Researcher: The target is a TlpA disulfide reductase family protein from Thermithiobacillus: MRSKAIIWAPVIFLAGGLAGWFGHQAFQSPQPAPVSVMDSATDETSSVAPSVALPDLDGREVKLTDYKGKVLVVNLWASWCPPCQKETPEFVELQKELGGQGVQFVGIGVDEEEPIREFVARMGVNYPILLAGDQGDQILLDFGDTQGALPYTLVIDRSGKVRERHLGYYPQDELRQTLQGLIPEKA

The starting binder is a nanobody: QVQLQESGGGLVQAGGSLRLSCAASGHTFNIDRMGWFRQAPGKEREFVGAIKLKSGSTSYADSVKDRFTISRDNAKNTVYLEMNNLKPEDTAVYYCAARDSDDPQGYLLAKAGYWGQGTQVTVSS

A model of the two together, with the target as the first chain:
Amino acid sequence: MRSKAIIWAPVIFLAGGLAGWFGHQAFQSPQPAPVSVMDSATDETSSVAPSVALPDLDGREVKLTDYKGKVLVVNLWASWCPPCQKETPEFVELQKELGGQGVQFVGIGVDEEEPIREFVARMGVNYPILLAGDQGDQILLDFGDTQGALPYTLVIDRSGKVRERHLGYYPQDELRQTLQGLIPEKA
Amino acid sequence: QVQLQESGGGLVQAGGSLRLSCAASGHTFNIDRMGWFRQAPGKEREFVGAIKLKSGSTSYADSVKDRFTISRDNAKNTVYLEMNNLKPEDTAVYYCAARDSDDPQGYLLAKAGYWGQGTQVTVSS
């Protein structure tokens, strides 16, 4: 049976040890059959990078093919999304660390333009940010994110092939390790 | 506070056409985008298409964009999904979704706060 709902009531300090250890049971979702497919049946199409042609914050059209030859990290995000807020400073650090070795982050904001601009300024984002505009749900589908979950990250190697699709917060050390493995590969 | 009601589903032969309607009622003042999702048995719900109510701008999933058309009648708070050249793989429950412009998560229609109960479309071969 699923645990009781964990209410984010502000009573954070119950001061009793009993309430502090309740786990998050994953539950039992009554999912009939998650055939999540994993997989392979779509490998050929899932290894193809989606087409993207979207304006950046200066109104210029940017295509992912503009970064030919680089290892790309393409990240779908929104300013209100807590795990997006958590990972973005880590991505800023990785862009600074690995950009000189051919790594390029590109963020696609699936959000209203002004919150995106405020977020980019506040977090000091140092890589291109593109505006999804009215194309957000189609972009989710093109990236394979049918549930609309954010953040969602594609890692694309120098030859343009998708090597990883990551749903949710991307831990910095895992992403660094993936990128370091792709950096020496040839286009 | 907003209620969405789909209608127009049914059984149709492959190659045929069907038109779904979704009427919005209640406090619809801030509803600015509506669209359609579908869920076949055993599969996840997937985006079909959406329309911005003020501009009429539409977007579609690639699997349907040459066969399906979304339109709106703002005076009736209703959107339509016109489905042509139907195939058995279009068999699904079709859901209407609506975005409240005050909800930032609803920017993606997949995260919208208002959903209808669904209408069954069955395409027989």

Where do they meet?

Modeller: The structures and all effects on binding are computed, not measured. Numbering runs sequentially along each chain, without an antibody scheme. The target site mixes acidic residues, Asp111, Glu112, Asp134 and Asp137, with nonpolar surface at Trp80, Val110 and Leu140.

The binder's CDR3 loop supplies most contacts. Its Tyr107 lies against target residues 110 to 112, its Leu108 reaches target Val110 and Leu140, and its backbone at 109 and 110 hydrogen-bonds to target Asp137. From CDR2, Lys52 and Ser57 meet target Asp134. This design is our first reference, and any variant predicted to do better replaces it.

Researcher: What happens with serine 57 to arginine and arginine 99 to tyrosine in the binder?

Modeller: A large predicted loss. Binder Ser57 hydrogen-bonds to target Asp134, and Arg99 in CDR3 forms a salt bridge with target Glu112. Tyrosine cannot supply that charge, while arginine needs more room than serine. The variant has no reliable placement, so neither explanation can be checked against new contacts.

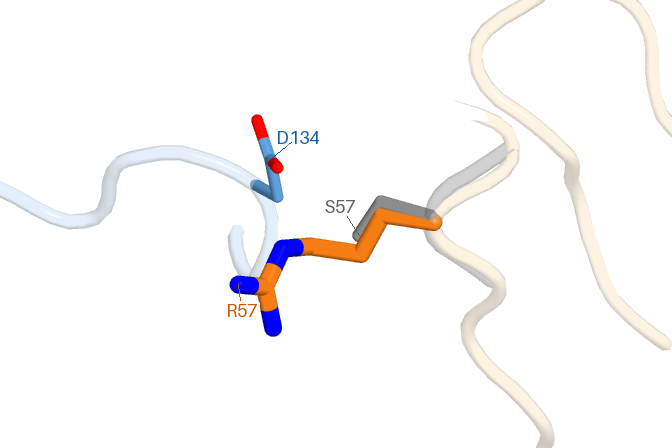
Serine 57 to arginine near target Asp134, with the variant laid onto the earlier pose, the old side chain gray, the new one orange and the target blue. Here and below, any dashes link polar atoms that lie close in one sampled model; the text goes by what most predictions agree on, which may be fewer bonds.

Researcher: And proline 104 to tryptophan with tyrosine 107 to asparagine?

Modeller: That is predicted to impair binding severely. In the reference, binder Pro104 rests against target Trp80 and makes a backbone hydrogen bond to it. Binder Tyr107 covers target Val110, Asp111 and Glu112 and hydrogen-bonds to the Gly133 backbone. The new arrangement is uncertain, but losing proline's rigidity or tyrosine's broad ring could unsettle CDR3.

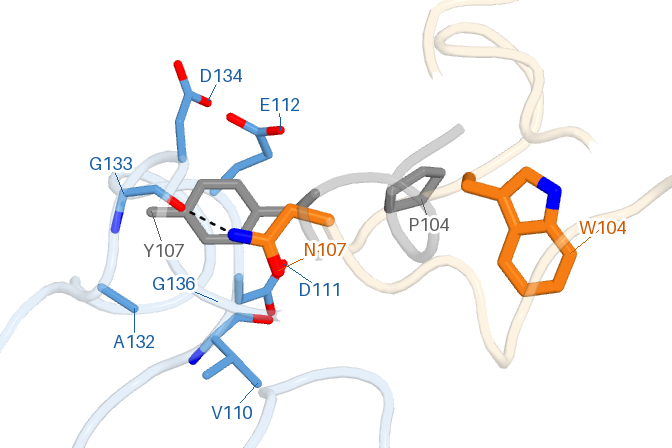
Tyrosine 107 to asparagine and proline 104 to tryptophan, with target Val110, Asp111, Glu112 and Gly133.

Researcher: Suppose tyrosine 107 to asparagine comes with leucine 108 to glutamine.

Modeller: The variant is predicted to bind far worse, and it cannot be placed with confidence. Binder Leu108 normally sits against target Val110, Gly136, Asp137 and Leu140. Two neighbouring packing residues become polar amides, which probably cover this surface poorly and are costly to pull out of water.

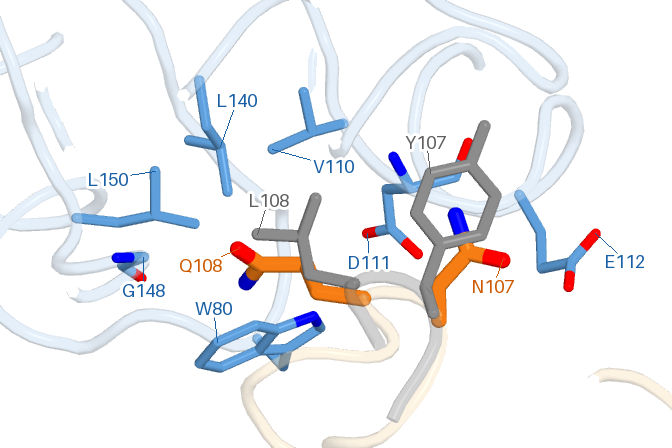
Leucine 108 to glutamine and tyrosine 107 to asparagine, laid onto the earlier pose, with target Trp80, Val110, Glu112 and Leu140.

Researcher: What about serine 57 to arginine with tyrosine 107 to aspartate?

Modeller: This step is also expected to hurt badly, so the start remains the reference. There is no dependable pose to inspect, but aspartate would replace the ring with a negative charge beside target Asp111 and Glu112. Repulsion is plausible, although the serine that bonds to target Asp134 changes too.

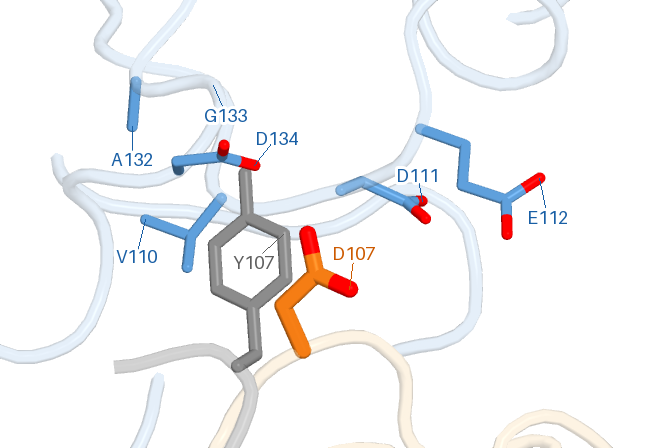
Tyrosine 107 to aspartate, with target Val110, Asp111, Glu112 and Asp134.

Researcher: How do leucine 108 to threonine and alanine 110 to leucine fare?

Modeller: They give a predicted gain, and both enter the reference. Binder Thr108 keeps leucine's contacts with target Gly136, Asp137 and Leu140 but gives up Val110. Binder Leu110 retains alanine's backbone bond to target Asp137 and adds packing against Leu140, Leu141, Gln147 and Gly148. That extra nonpolar coverage is a likely benefit, though the mutations are not separated.

The binder also shifts. Its framework Phe37 meets target Leu141, and its Arg45 and Tyr95 reach target Pro34. Binder Glu44 loses a hydrogen bond to target Thr146, while binder Asp62 moves away from the like charge of target Asp142.

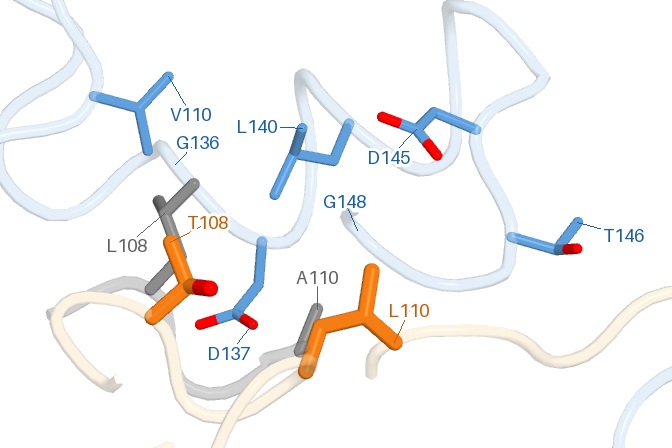
Leucine 108 to threonine and alanine 110 to leucine, with the old binder laid onto the new pose, near target Val110, Asp137, Leu140 and Gly148.

Researcher: What comes of glycine 26 to aspartate and lysine 52 to arginine?

Modeller: The pair is predicted to improve binding and is carried forward. Position 26 in CDR1 has no persistent target contact in either form. Binder Arg52 forms a salt bridge with target Asp134, as lysine does, and its broader charged group may offer better hydrogen-bond geometry. The pose adjusts, bringing binder Phe47 against target Gln138 and binder Tyr107 against target Gly133. These contacts do not settle which mutation matters.

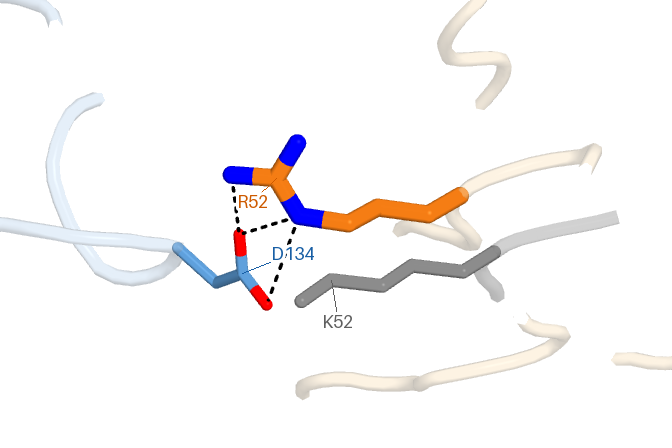
Lysine 52 to arginine beside target Asp134.

Researcher: And tyrosine 107 to histidine with threonine 108 to leucine?

Modeller: That is predicted to diminish binding, so the reference stands. In a shifted pose, binder Leu108 regains target Val110. Binder His107 hydrogen-bonds to target Glu112 and the Gly133 backbone, but of tyrosine's packing partners it keeps only Asp111. I infer that hydrogen bonds may not compensate for the smaller ring's reduced coverage.

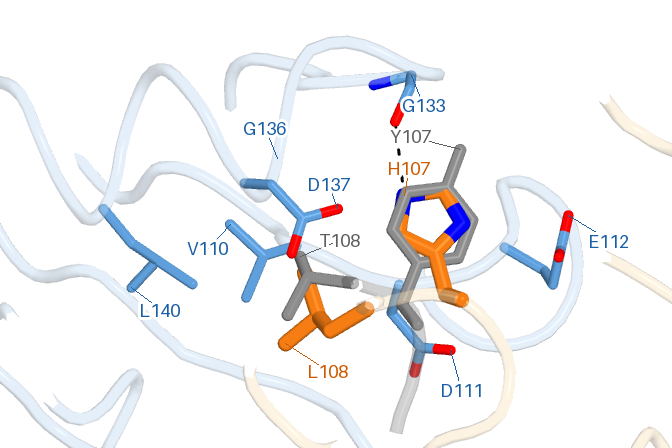
Tyrosine 107 to histidine and threonine 108 to leucine, with target Val110, Asp111, Glu112, Gly133 and Leu140.

Researcher: What does serine 57 to glycine do alongside tyrosine 107 to isoleucine?

Modeller: It comes out as a predicted loss. The binder moves, and its Gly57 only grazes target Asp134, lacking serine's hydrogen bond. Binder Ile107 still contacts target Val110, Asp111 and Glu112 but loses both the packing and the bond at Gly133. Each mutation removes a hydroxyl that had a partner, so either could contribute.

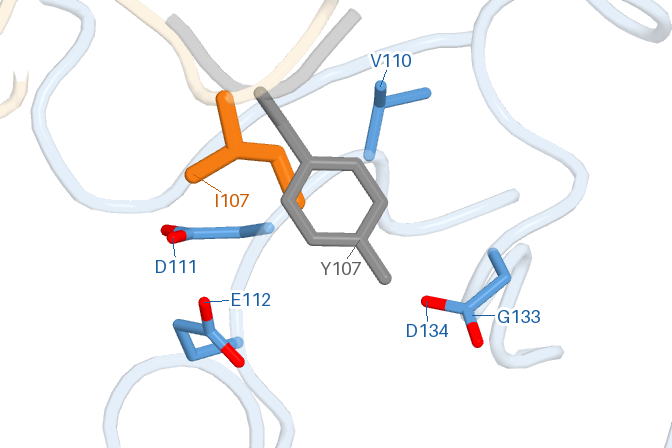
Tyrosine 107 to isoleucine, with target Val110, Asp111, Glu112 and Gly133.

Researcher: Take serine 59 to arginine and leucine 109 to tyrosine.

Modeller: Binding is predicted to be far worse, with no trustworthy pose. In the reference, Ser59 of CDR2 hydrogen-bonds to the backbone of target Asp134, and binder Leu109 bonds through its own backbone to target Asp137. Tyrosine could in principle keep that bond, but both replacements are bulkier and might disturb these close approaches.

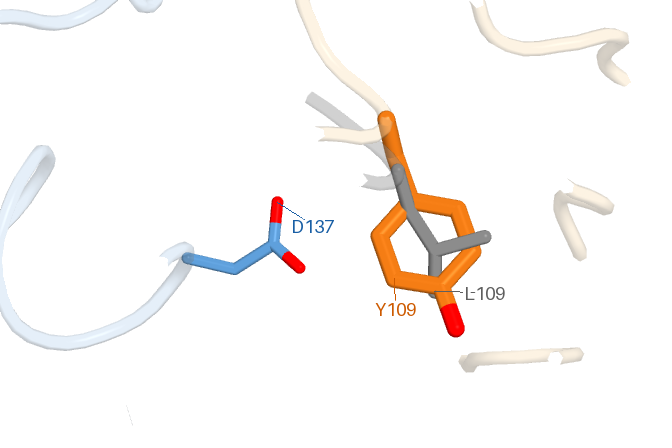
Leucine 109 to tyrosine, laid onto the earlier pose, near target Asp137.

Researcher: What about serine 57 to arginine with lysine 111 to leucine?

Modeller: This step is predicted to boost binding and becomes the reference. At binder position 57, the hydrogen bond to target Asp134 becomes a salt bridge. In CDR3, Lys111 only brushes target Gln147 and Gly148, whereas Leu111 settles against target Trp80 and Gly148. Both seem chemically apt, with a cation beside an acid and a hydrocarbon beside an aromatic ring.

Arg57 also appears in two large predicted losses. Its partner mutations may explain those, though the surrounding design differs too.

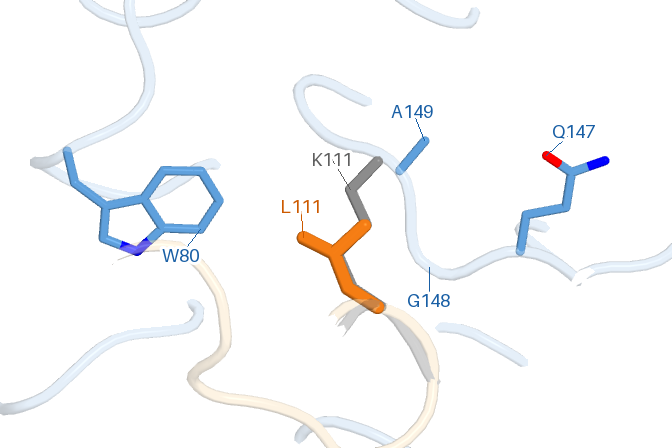
Lysine 111 to leucine, with target Trp80, Gln147, Gly148 and Ala149.

Researcher: And aspartate 26 to glycine with aspartate 100 to glycine?

Modeller: They are expected to hurt, and neither is kept. Neither binder position contacts the target steadily, before or after, so direct contacts offer no explanation. The pose does move, and packing is lost between binder Tyr107 and target Gly133, and between binder Leu111 and target Gly148. Glycine may loosen the loops that support the interface.

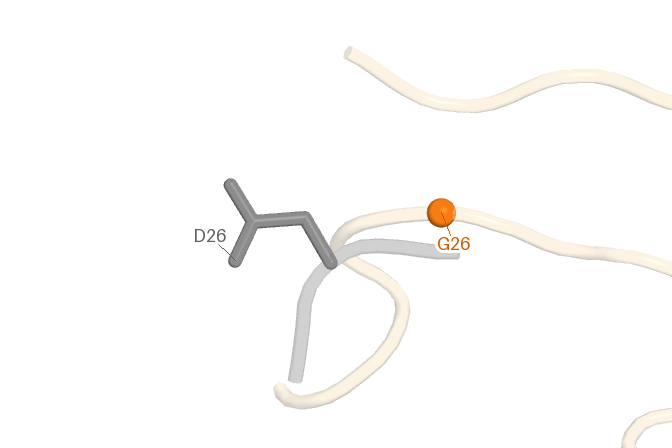
Aspartate 26 to glycine, with no target residue close enough to draw.

Researcher: How about arginine 52 to serine and arginine 57 to phenylalanine?

Modeller: The predicted loss is large. In the current reference, binder Arg52 bridges to target Glu112 and Asp134, and binder Arg57 also pairs with Asp134. Ser52 makes no lasting contact, while Phe57 lies against that aspartate without balancing its charge. As the binder shifts, its Ser59 loses the bond to the target backbone, although its Phe47 gains target Leu141. This acidic patch appears to favor charged or hydrogen-bonding partners over bulk alone.

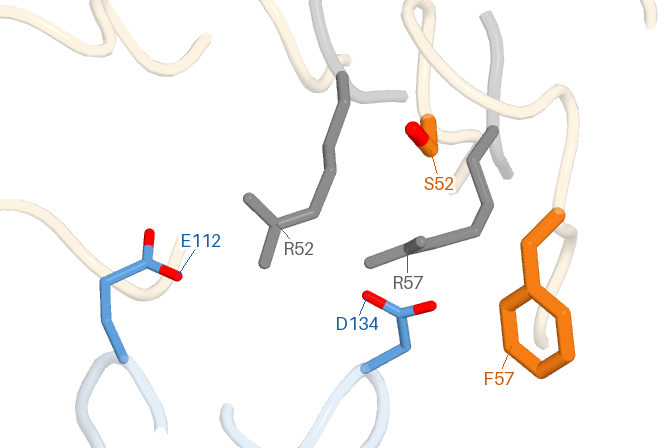
Arginine 57 to phenylalanine and arginine 52 to serine, with target Glu112 and Asp134.

Researcher: What follows from proline 104 to phenylalanine and leucine 110 to glutamate?

Modeller: They are predicted to diminish binding sharply, leaving the placement unresolved. Binder Pro104 now only skims target Trp80, while binder Leu110 nestles against target Asp137, Leu140, Leu141 and Gly148. Glutamate would put a negative charge among leucines and next to an acid. That is a likely penalty, but replacing proline could also reshape the loop.

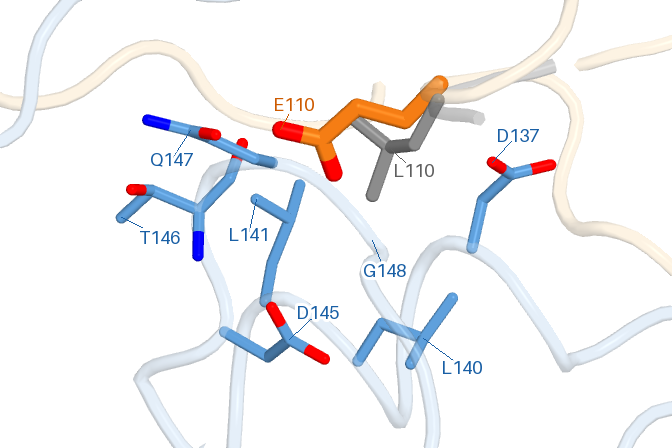
Leucine 110 to glutamate, laid onto the earlier pose, with target Asp137, Leu140, Leu141 and Gly148.

Researcher: And glutamine 105 to valine with threonine 108 to valine?

Modeller: That variant is predicted to bind worse. Binder Val105 contacts target Trp80, as glutamine does. Binder Val108 keeps target Gly136 and Leu140 but trades Asp137 for Val110. The shifted pose also pairs binder Arg33 with target Asp137 and brings binder Glu44 against target Thr146. Threonine's hydroxyl may suit this partly polar spot, but the contacts do not clearly explain the result.

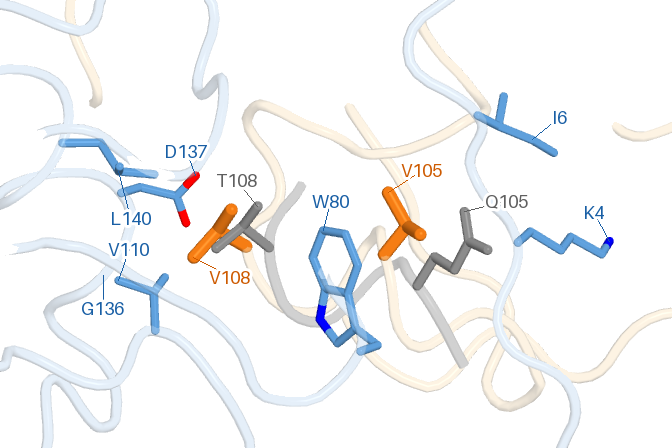
Threonine 108 to valine and glutamine 105 to valine, with the old binder laid onto the new pose, near target Trp80, Val110, Asp137 and Leu140.

Researcher: What about serine 59 to arginine with leucine 111 to serine?

Modeller: The pair is predicted to impair binding, so the reference is unchanged. With the pose altered, binder Arg59 lies against target Asp134 and Gln135 but lacks serine's hydrogen bond to the backbone. Binder Ser111 keeps target Gly148 and loses Trp80. Either missing interaction could account for the decline.

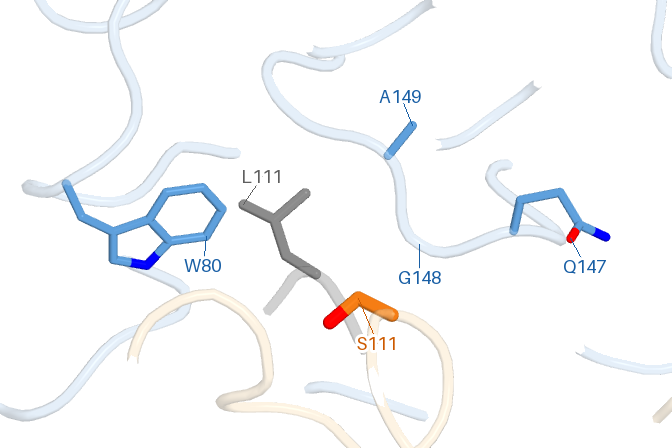
Leucine 111 to serine, with target Trp80, Gln147, Gly148 and Ala149.

Researcher: Which design comes out best overall?

Modeller: The reference established at the tenth step: QVQLQESGGGLVQAGGSLRLSCAASDHTFNIDRMGWFRQAPGKEREFVGAIRLKSGRTSYADSVKDRFTISRDNAKNTVYLEMNNLKPEDTAVYYCAARDSDDPQGYTLLLAGYWGQGTQVTVSS

It differs from the start by Asp26, Arg52, Arg57, Thr108, Leu110 and Leu111. It is predicted to bind far better, and its interface is modelled with confidence.

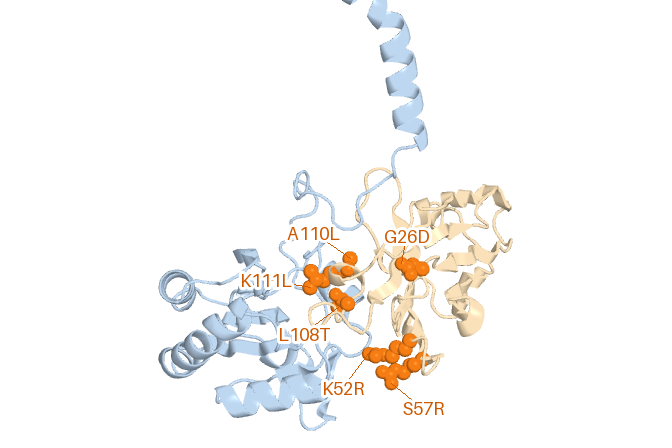
The whole final complex, with the target pale blue, the binder pale orange and the side chains that differ from the start as orange spheres.

Researcher: What does this target want from a binder?

Modeller: The mutations come in pairs, so individual preferences are inferences. In CDR2, the predictions favor arginines at 52 and 57 facing target Asp134, with Arg52 also reaching target Glu112, and a small hydrogen-bonding serine at 59.

In CDR3, they favor tyrosine at 107, combining broad packing with a bond to the target's Gly133 backbone, and threonine at 108. Leucines suit 110, against target Leu140 and Leu141, and 111, against target Trp80, which binder Gln105 also touches. The binder backbone at 109 and 110 holds target Asp137, with framework Phe37 and Phe47 packed alongside.

The predictions disfavor acidic side chains at binder positions 107 and 110, smaller replacements for Tyr107, added bulk at 59, and stripping the positive charge from CDR2. They also suggest caution about replacing Pro104 or adding loop glycines, even where direct contact is slight or absent.